Nanobody variants against a Bacillales helix-turn-helix protein

A helical phenylalanine, with an alanine beside it and a leucine one turn away, marked the site on the target, an HTH cro/C1-type domain-containing protein from Bacillales. All structures and binding outcomes here were computed, and none was measured.

Target sequence: MENMQLAQRIRAFRKLKGFTQQELAEKSGVSLALLGAVERGNRRADEQMLTKIAQCLGISLAELKSDL

Starting nanobody (VHH): QVQLQESGGGLVQPGGSLRLSCAASGFTLRRYGMSWVRQAPGEGREWVSYISGSGGFTYYADSVKGRFTIARDNVKNTLYLLMDSLKSDDTAVYYCARLNPGGASDTIIGLLGVWGQGTQVTVSS

Predicted structure:
Amino acid sequence: MENMQLAQRIRAFRKLKGFTQQELAEKSGVSLALLGAVERGNRRADEQMLTKIAQCLGISLAELKSDL
Amino acid sequence: QVQLQESGGGLVQPGGSLRLSCAASGFTLRRYGMSWVRQAPGEGREWVSYISGSGGFTYYADSVKGRFTIARDNVKNTLYLLMDSLKSDDTAVYYCARLNPGGASDTIIGLLGVWGQGTQVTVSS
Repeated sequence: MENMQLAQRIRAFRKLKGFTQQELAEKSGVSLALLGAVERGNRRADEQMLTKIAQCLGISLAELKSDL
Repeated sequence: QVQLQESGGGLVQPGGSLRLSCAASGFTLRRYGMSWVRQAPGEGREWVSYISGSGGFTYYADSVKGRFTIARDNVKNTLYLLMDSLKSDDTAVYYCARLNPGGASDTIIGLLGVWGQGTQVTVSS
């Protein structure tokens, strides 16, 4: 449940920023394979990965995740 | 008790300007991402602009870039949309909306969970 919810939120904000998966992976330093698996809900993203993604997307970690 | 109330809409000529306001009550606006969304007659909802809760990062649809500015006044707990160089294609009901914490959608509109009633903007000569 948390993985799929997070996957959807990453995709929503990635589209908002106008990034392809490849562009987000390149800018965040996350492998494309790992980002793809996270966006499909097949892998859990750790806090370090989510921090990099949020920074690239110009949002806070709290906005990316459920309210912390 | 959580509410959003838009105001400032009206009739304006092409090339004109308007400032929309969105008063928030029941929550602290600065904690949440906020968005403007518009809906023209007979059309689906179109995302217009977003402002992040933590630092005021702003995002705009291509159709409004350079003409619209989203802004927030955390003291007044109010969101704004400053609209310049208005065109007939900007005619719509404009809604402000709050990001829903814990929401699950792959679109920004689908992540919005608190909506105002809307304010009409009409651009006509």

Positions were counted sequentially along each chain, without an antibody numbering scheme. At the start, binder Y50 in CDR2, L99, I108 and L111 in CDR3, and framework W47 covered the target's A12, F13 and L16. CDR2 also reached the target loop around G58.

The first candidate changed G to V at binder position 102, in CDR3, where the glycine backbone hydrogen-bonded to target Q5. The predicted effect on binding was essentially null, and glycine stayed. The valine backbone bonded to target S66 instead, and binder D106 gained a salt bridge with target R11, apparently an even trade.

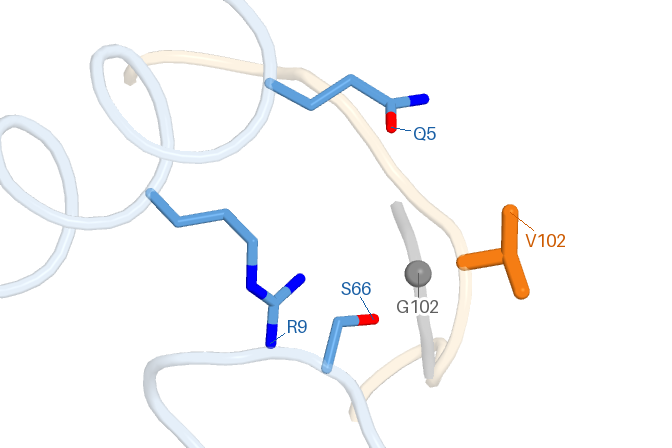
G to V at binder position 102, with the old residue gray, the new one orange and target Q5, R9 and S66 blue. Only one of the repeated predictions is pictured each time, with dashes for its possible hydrogen bonds; the text counts only contacts that most of the models share.

Next came G to L at position 55, in CDR2, where glycine had no lasting contact with the target. With this swap, affinity was expected to increase greatly, and the candidate became the best design so far. Leucine rested against target I59, and binder S52 gained a hydrogen bond to the backbone of target G58. Covering a hydrophobic loop residue probably helped, and may also have settled CDR2 against the loop.

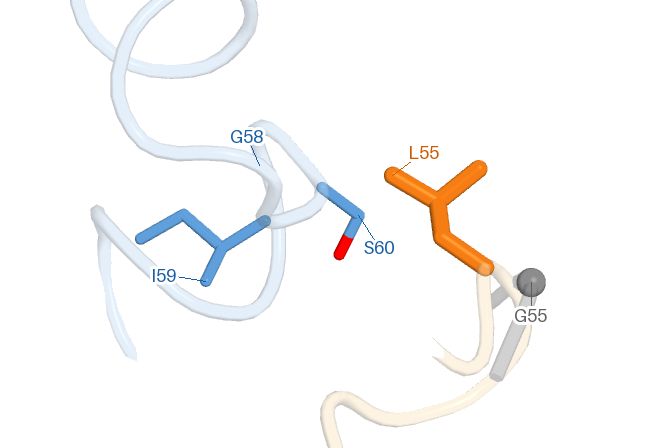
G to L at binder position 55, with target G58, I59 and S60.

On that background, P to M at position 101 replaced a CDR3 proline that lay against target L68. The modelled association seemed to hold, and the swap was not kept. Methionine touched target S66 instead, and binder D106 formed a salt bridge with target R11, again with no evident net benefit.

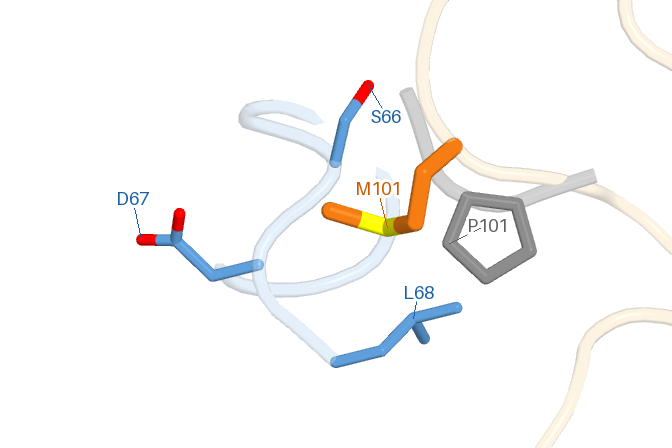
P to M at binder position 101, with target S66, D67 and L68.

G to H at position 53 altered a CDR2 glycine whose backbone hydrogen-bonded to target E63. The computed effect on binding was unfavorable, so glycine remained. Histidine bonded to target S60 and leaned on E63, but the backbone bond was gone and binder L55 had left target I59. Making room for the ring probably displaced the loop.

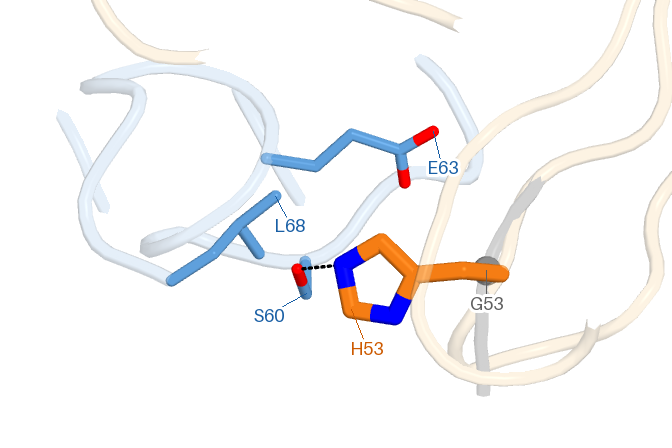
G to H at binder position 53, with target S60, E63 and L68.

In CDR3, I to W at position 108 replaced a side chain nestled against target F13 and L16. Affinity was predicted to decrease sharply, and the swap was dropped. The nanobody could no longer be placed reliably on the target. The indole was probably too large for the space isoleucine had filled.

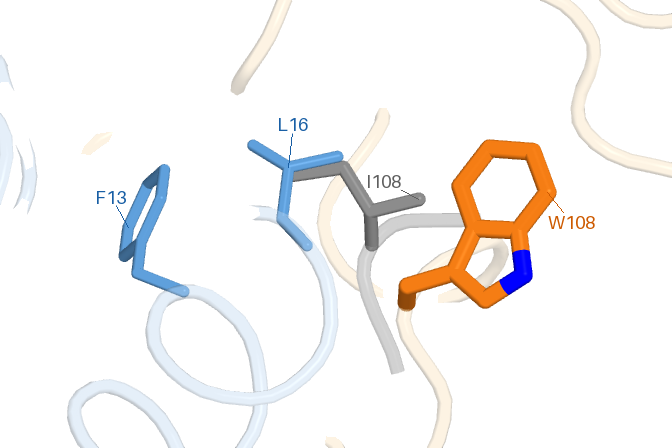
I to W at binder position 108, overlaid on the earlier design's pose, with target F13 and L16.

F to Y at position 57 added a hydroxyl to a CDR2 ring that lay over target G58. Association appeared unchanged in the model, and phenylalanine stayed. Tyrosine covered the same glycine, while binder I108 picked up target A12. The hydroxyl found no steady partner, which may explain the indifference.

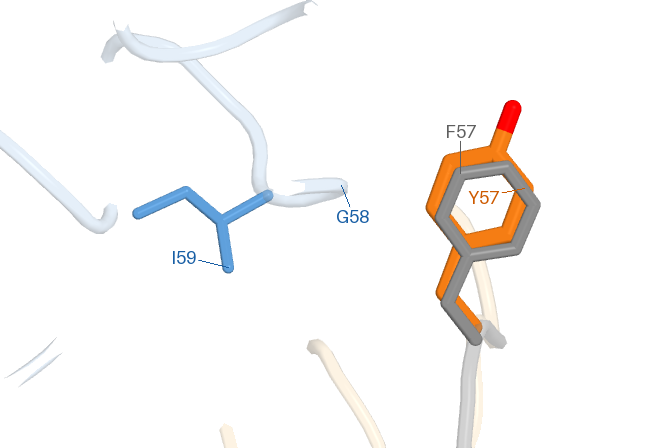
F to Y at binder position 57, with target G58 and I59.

Another candidate carried S to E at position 54, a CDR2 site with no persistent target contact. Its predicted effect on binding was favorable, and E54 joined L55 in the best design so far. Glutamate made no persistent contact either, so the contacts did not explain the gain. Longer-range attraction to the target's basic residues was one possibility.

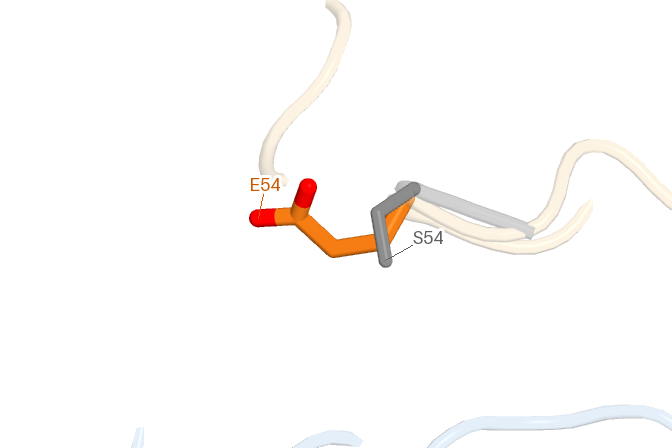
S to E at binder position 54, with no target residue near enough to draw.

Y to R at position 50 replaced a CDR2 tyrosine that pressed on target F13 and L16 and hydrogen-bonded to target E63. Expected affinity fell steeply, and tyrosine was retained. No dependable bound structure emerged. Arginine could in principle pair with E63, but it probably made a poor substitute for a ring on the hydrophobic patch.

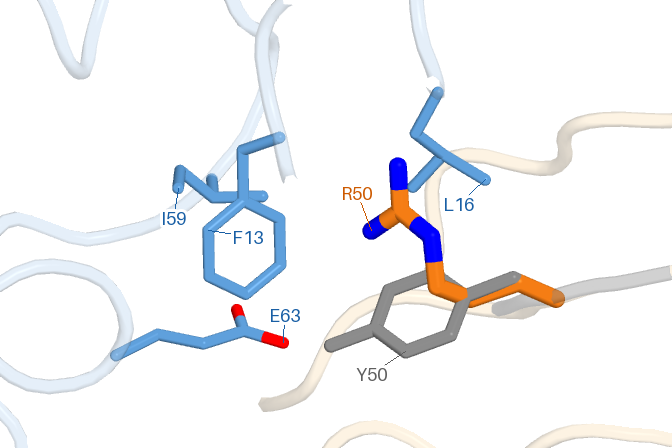
Y to R at binder position 50, overlaid on the earlier design's pose, with target F13, L16, I59 and E63.

S to K at position 52 changed the CDR2 serine that bonded to the backbone of target G58 and touched I59. With lysine, modelled association seemed to deteriorate severely, and the candidate was set aside. Its position on the target was uncertain. A long, charged side chain probably could not fit where the small hydroxyl had approached the loop.

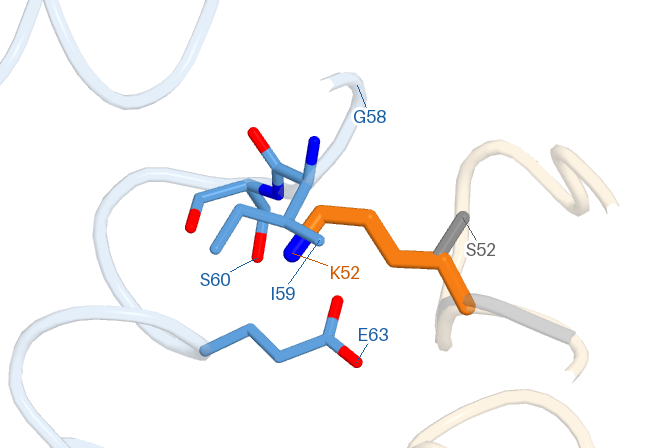
S to K at binder position 52, overlaid on the earlier design's pose, with target G58, I59, S60 and E63.

F to N at position 57 revisited the ring lying over target G58. The computed effect on binding was favorable, and N57 was carried forward with E54 and L55. Asparagine hydrogen-bonded to the G58 backbone. Glycine leaves its backbone accessible and offers little surface for packing, so a short amide plausibly suited it better than either phenylalanine or tyrosine.

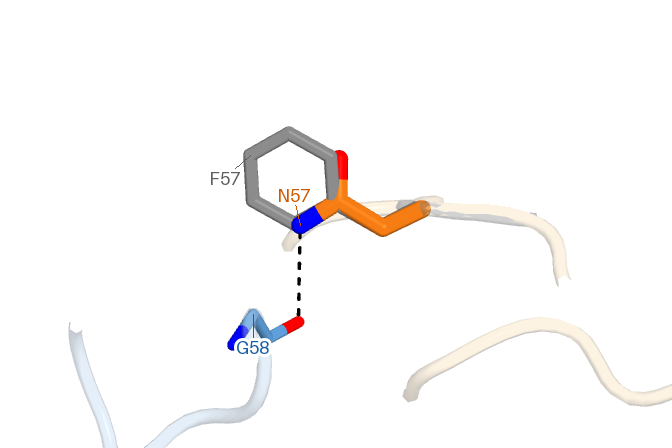
F to N at binder position 57, with target G58.

D to T at position 106 replaced a CDR3 aspartate that by then lay against target Q8 and R11, its backbone bonded to target K15. Affinity was predicted to stay put, and aspartate remained. Threonine made the same contacts, suggesting that they did not depend on a negative charge.

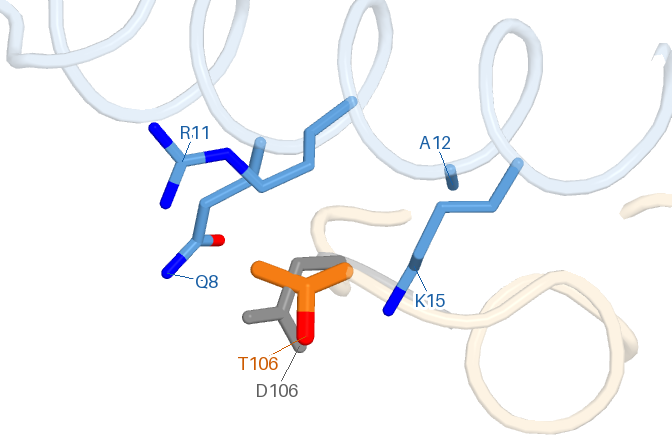
D to T at binder position 106, with target Q8, R11, A12 and K15.

L to R at position 111 changed a CDR3 leucine seated on target A12 and F13. Association looked far weaker in the model, and the swap was rejected. There was no trustworthy complex to inspect, but the likely cost was forcing a charge onto a nonpolar surface.

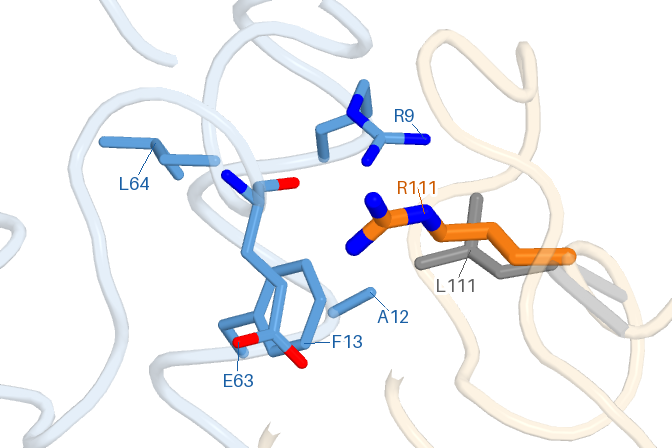
L to R at binder position 111, overlaid on the earlier design's pose, with target R9, A12, F13, E63 and L64.

Y to V at position 50 returned to the tyrosine spanning target F13, L16 and E63. The predicted effect on binding was strongly unfavorable, and tyrosine again stayed. As with arginine, the bound arrangement was unresolved. Hydrophobicity alone seemed insufficient, since valine lacked both the reach of the ring and its hydroxyl.

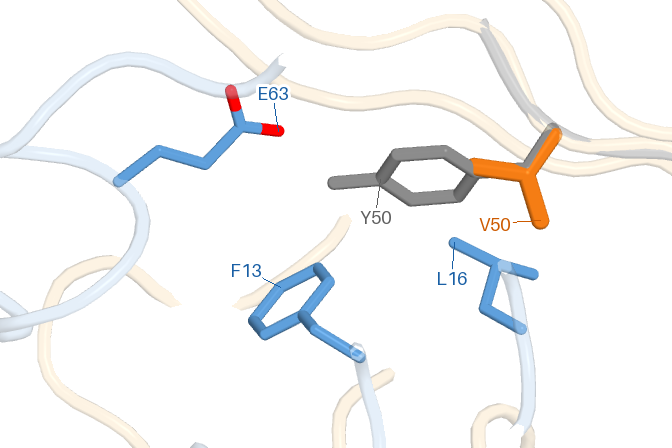
Y to V at binder position 50, overlaid on the earlier design's pose, with target F13, L16 and E63.

T to D at position 107 altered a CDR3 residue that only grazed target A12. Expected affinity hardly moved, and threonine was kept. Aspartate brushed target A12 and K15, while binder D106 lost its packing against target Q8 and R11. This stretch appeared peripheral enough to shift at little cost.

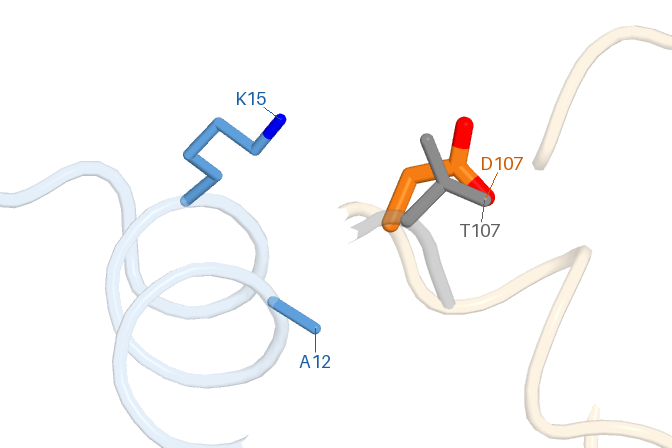
T to D at binder position 107, with target A12 and K15.

L to I at position 55 reshaped the side chain covering target I59. Modelled association seemed to hold, and leucine stayed. Isoleucine kept that contact and also reached target S60. Either branched hydrophobic residue apparently supplied the packing that glycine could not.

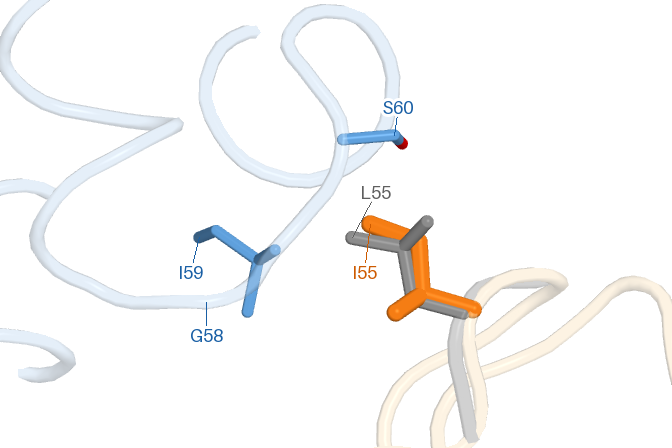
L to I at binder position 55, with target G58, I59 and S60.

Y to H at position 59 replaced a CDR2 tyrosine that lay along target L16 and K17 and hydrogen-bonded to the backbones of target L57 and G58. The computed effect on binding was very unfavorable, and the swap was discarded. Histidine retained only the L16 contact, and binder S52 lost its bond to target G58. New packing of binder L55 on target S60 and binder N57 on target G58 did not compensate. The smaller ring was probably too short to bridge helix and loop.

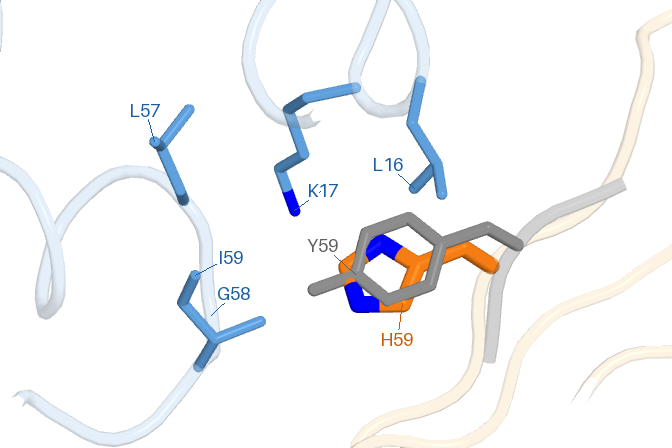
Y to H at binder position 59, with target L16, K17, L57, G58 and I59.

Y to R at position 59 changed the same bridging tyrosine. Affinity was predicted to drop greatly, and tyrosine was retained. The model settled on no convincing complex. Arginine had the length, but probably lacked the rigid shape needed to pack on the helix while bonding to the loop.

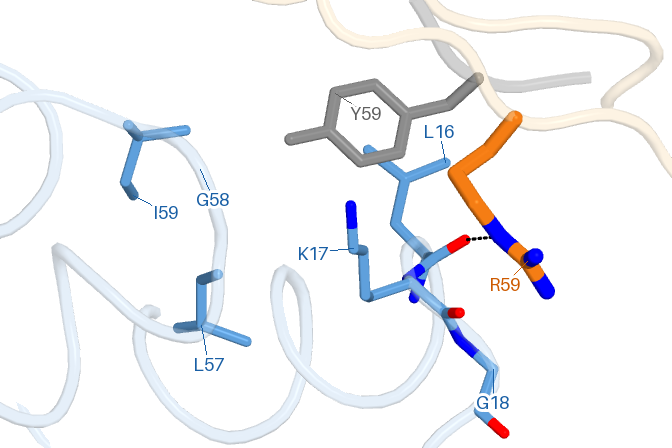
Y to R at binder position 59, overlaid on the earlier design's pose, with target L16, K17, G18, L57, G58 and I59.

The best design overall combined S to E at position 54, G to L at position 55 and F to N at position 57, all in CDR2. It was predicted to bind far better than the start, with a confidently modelled interface.

Final sequence: QVQLQESGGGLVQPGGSLRLSCAASGFTLRRYGMSWVRQAPGEGREWVSYISGELGNTYYADSVKGRFTIARDNVKNTLYLLMDSLKSDDTAVYYCARLNPGGASDTIIGLLGVWGQGTQVTVSS

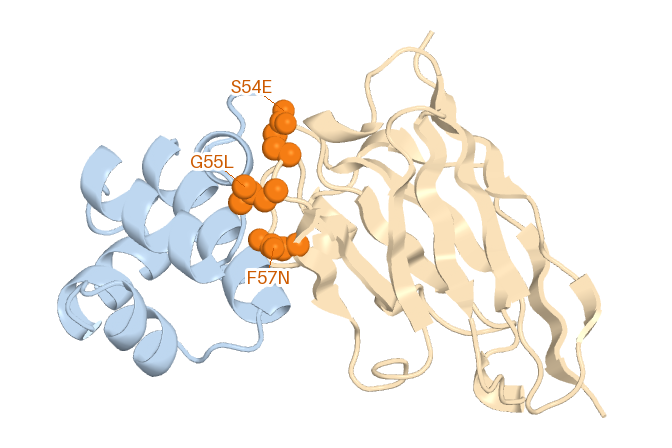
The final complex, with the target pale blue, the binder pale orange and the side chains that differ from the start as orange spheres.

The predictions favored a binder that covered target A12, F13 and L16 with closely fitting aliphatic side chains at positions 108 and 111, and kept tyrosines at 50 and 59 to combine packing with hydrogen bonds to target E63 and the L57 and G58 backbone. Along that target loop, they preferred small binder residues, serine at 52 and glycine at 53, with leucine or isoleucine at 55 against target I59 and asparagine at 57 against the G58 backbone. Glutamate at binder position 54 was favored without a steady contact, while positions 101, 102, 106 and 107 tolerated the swaps tried but gained nothing. The predictions argued against extra bulk at 52, 53 or 108, positive charge on the hydrophobic patch, and shortening either tyrosine.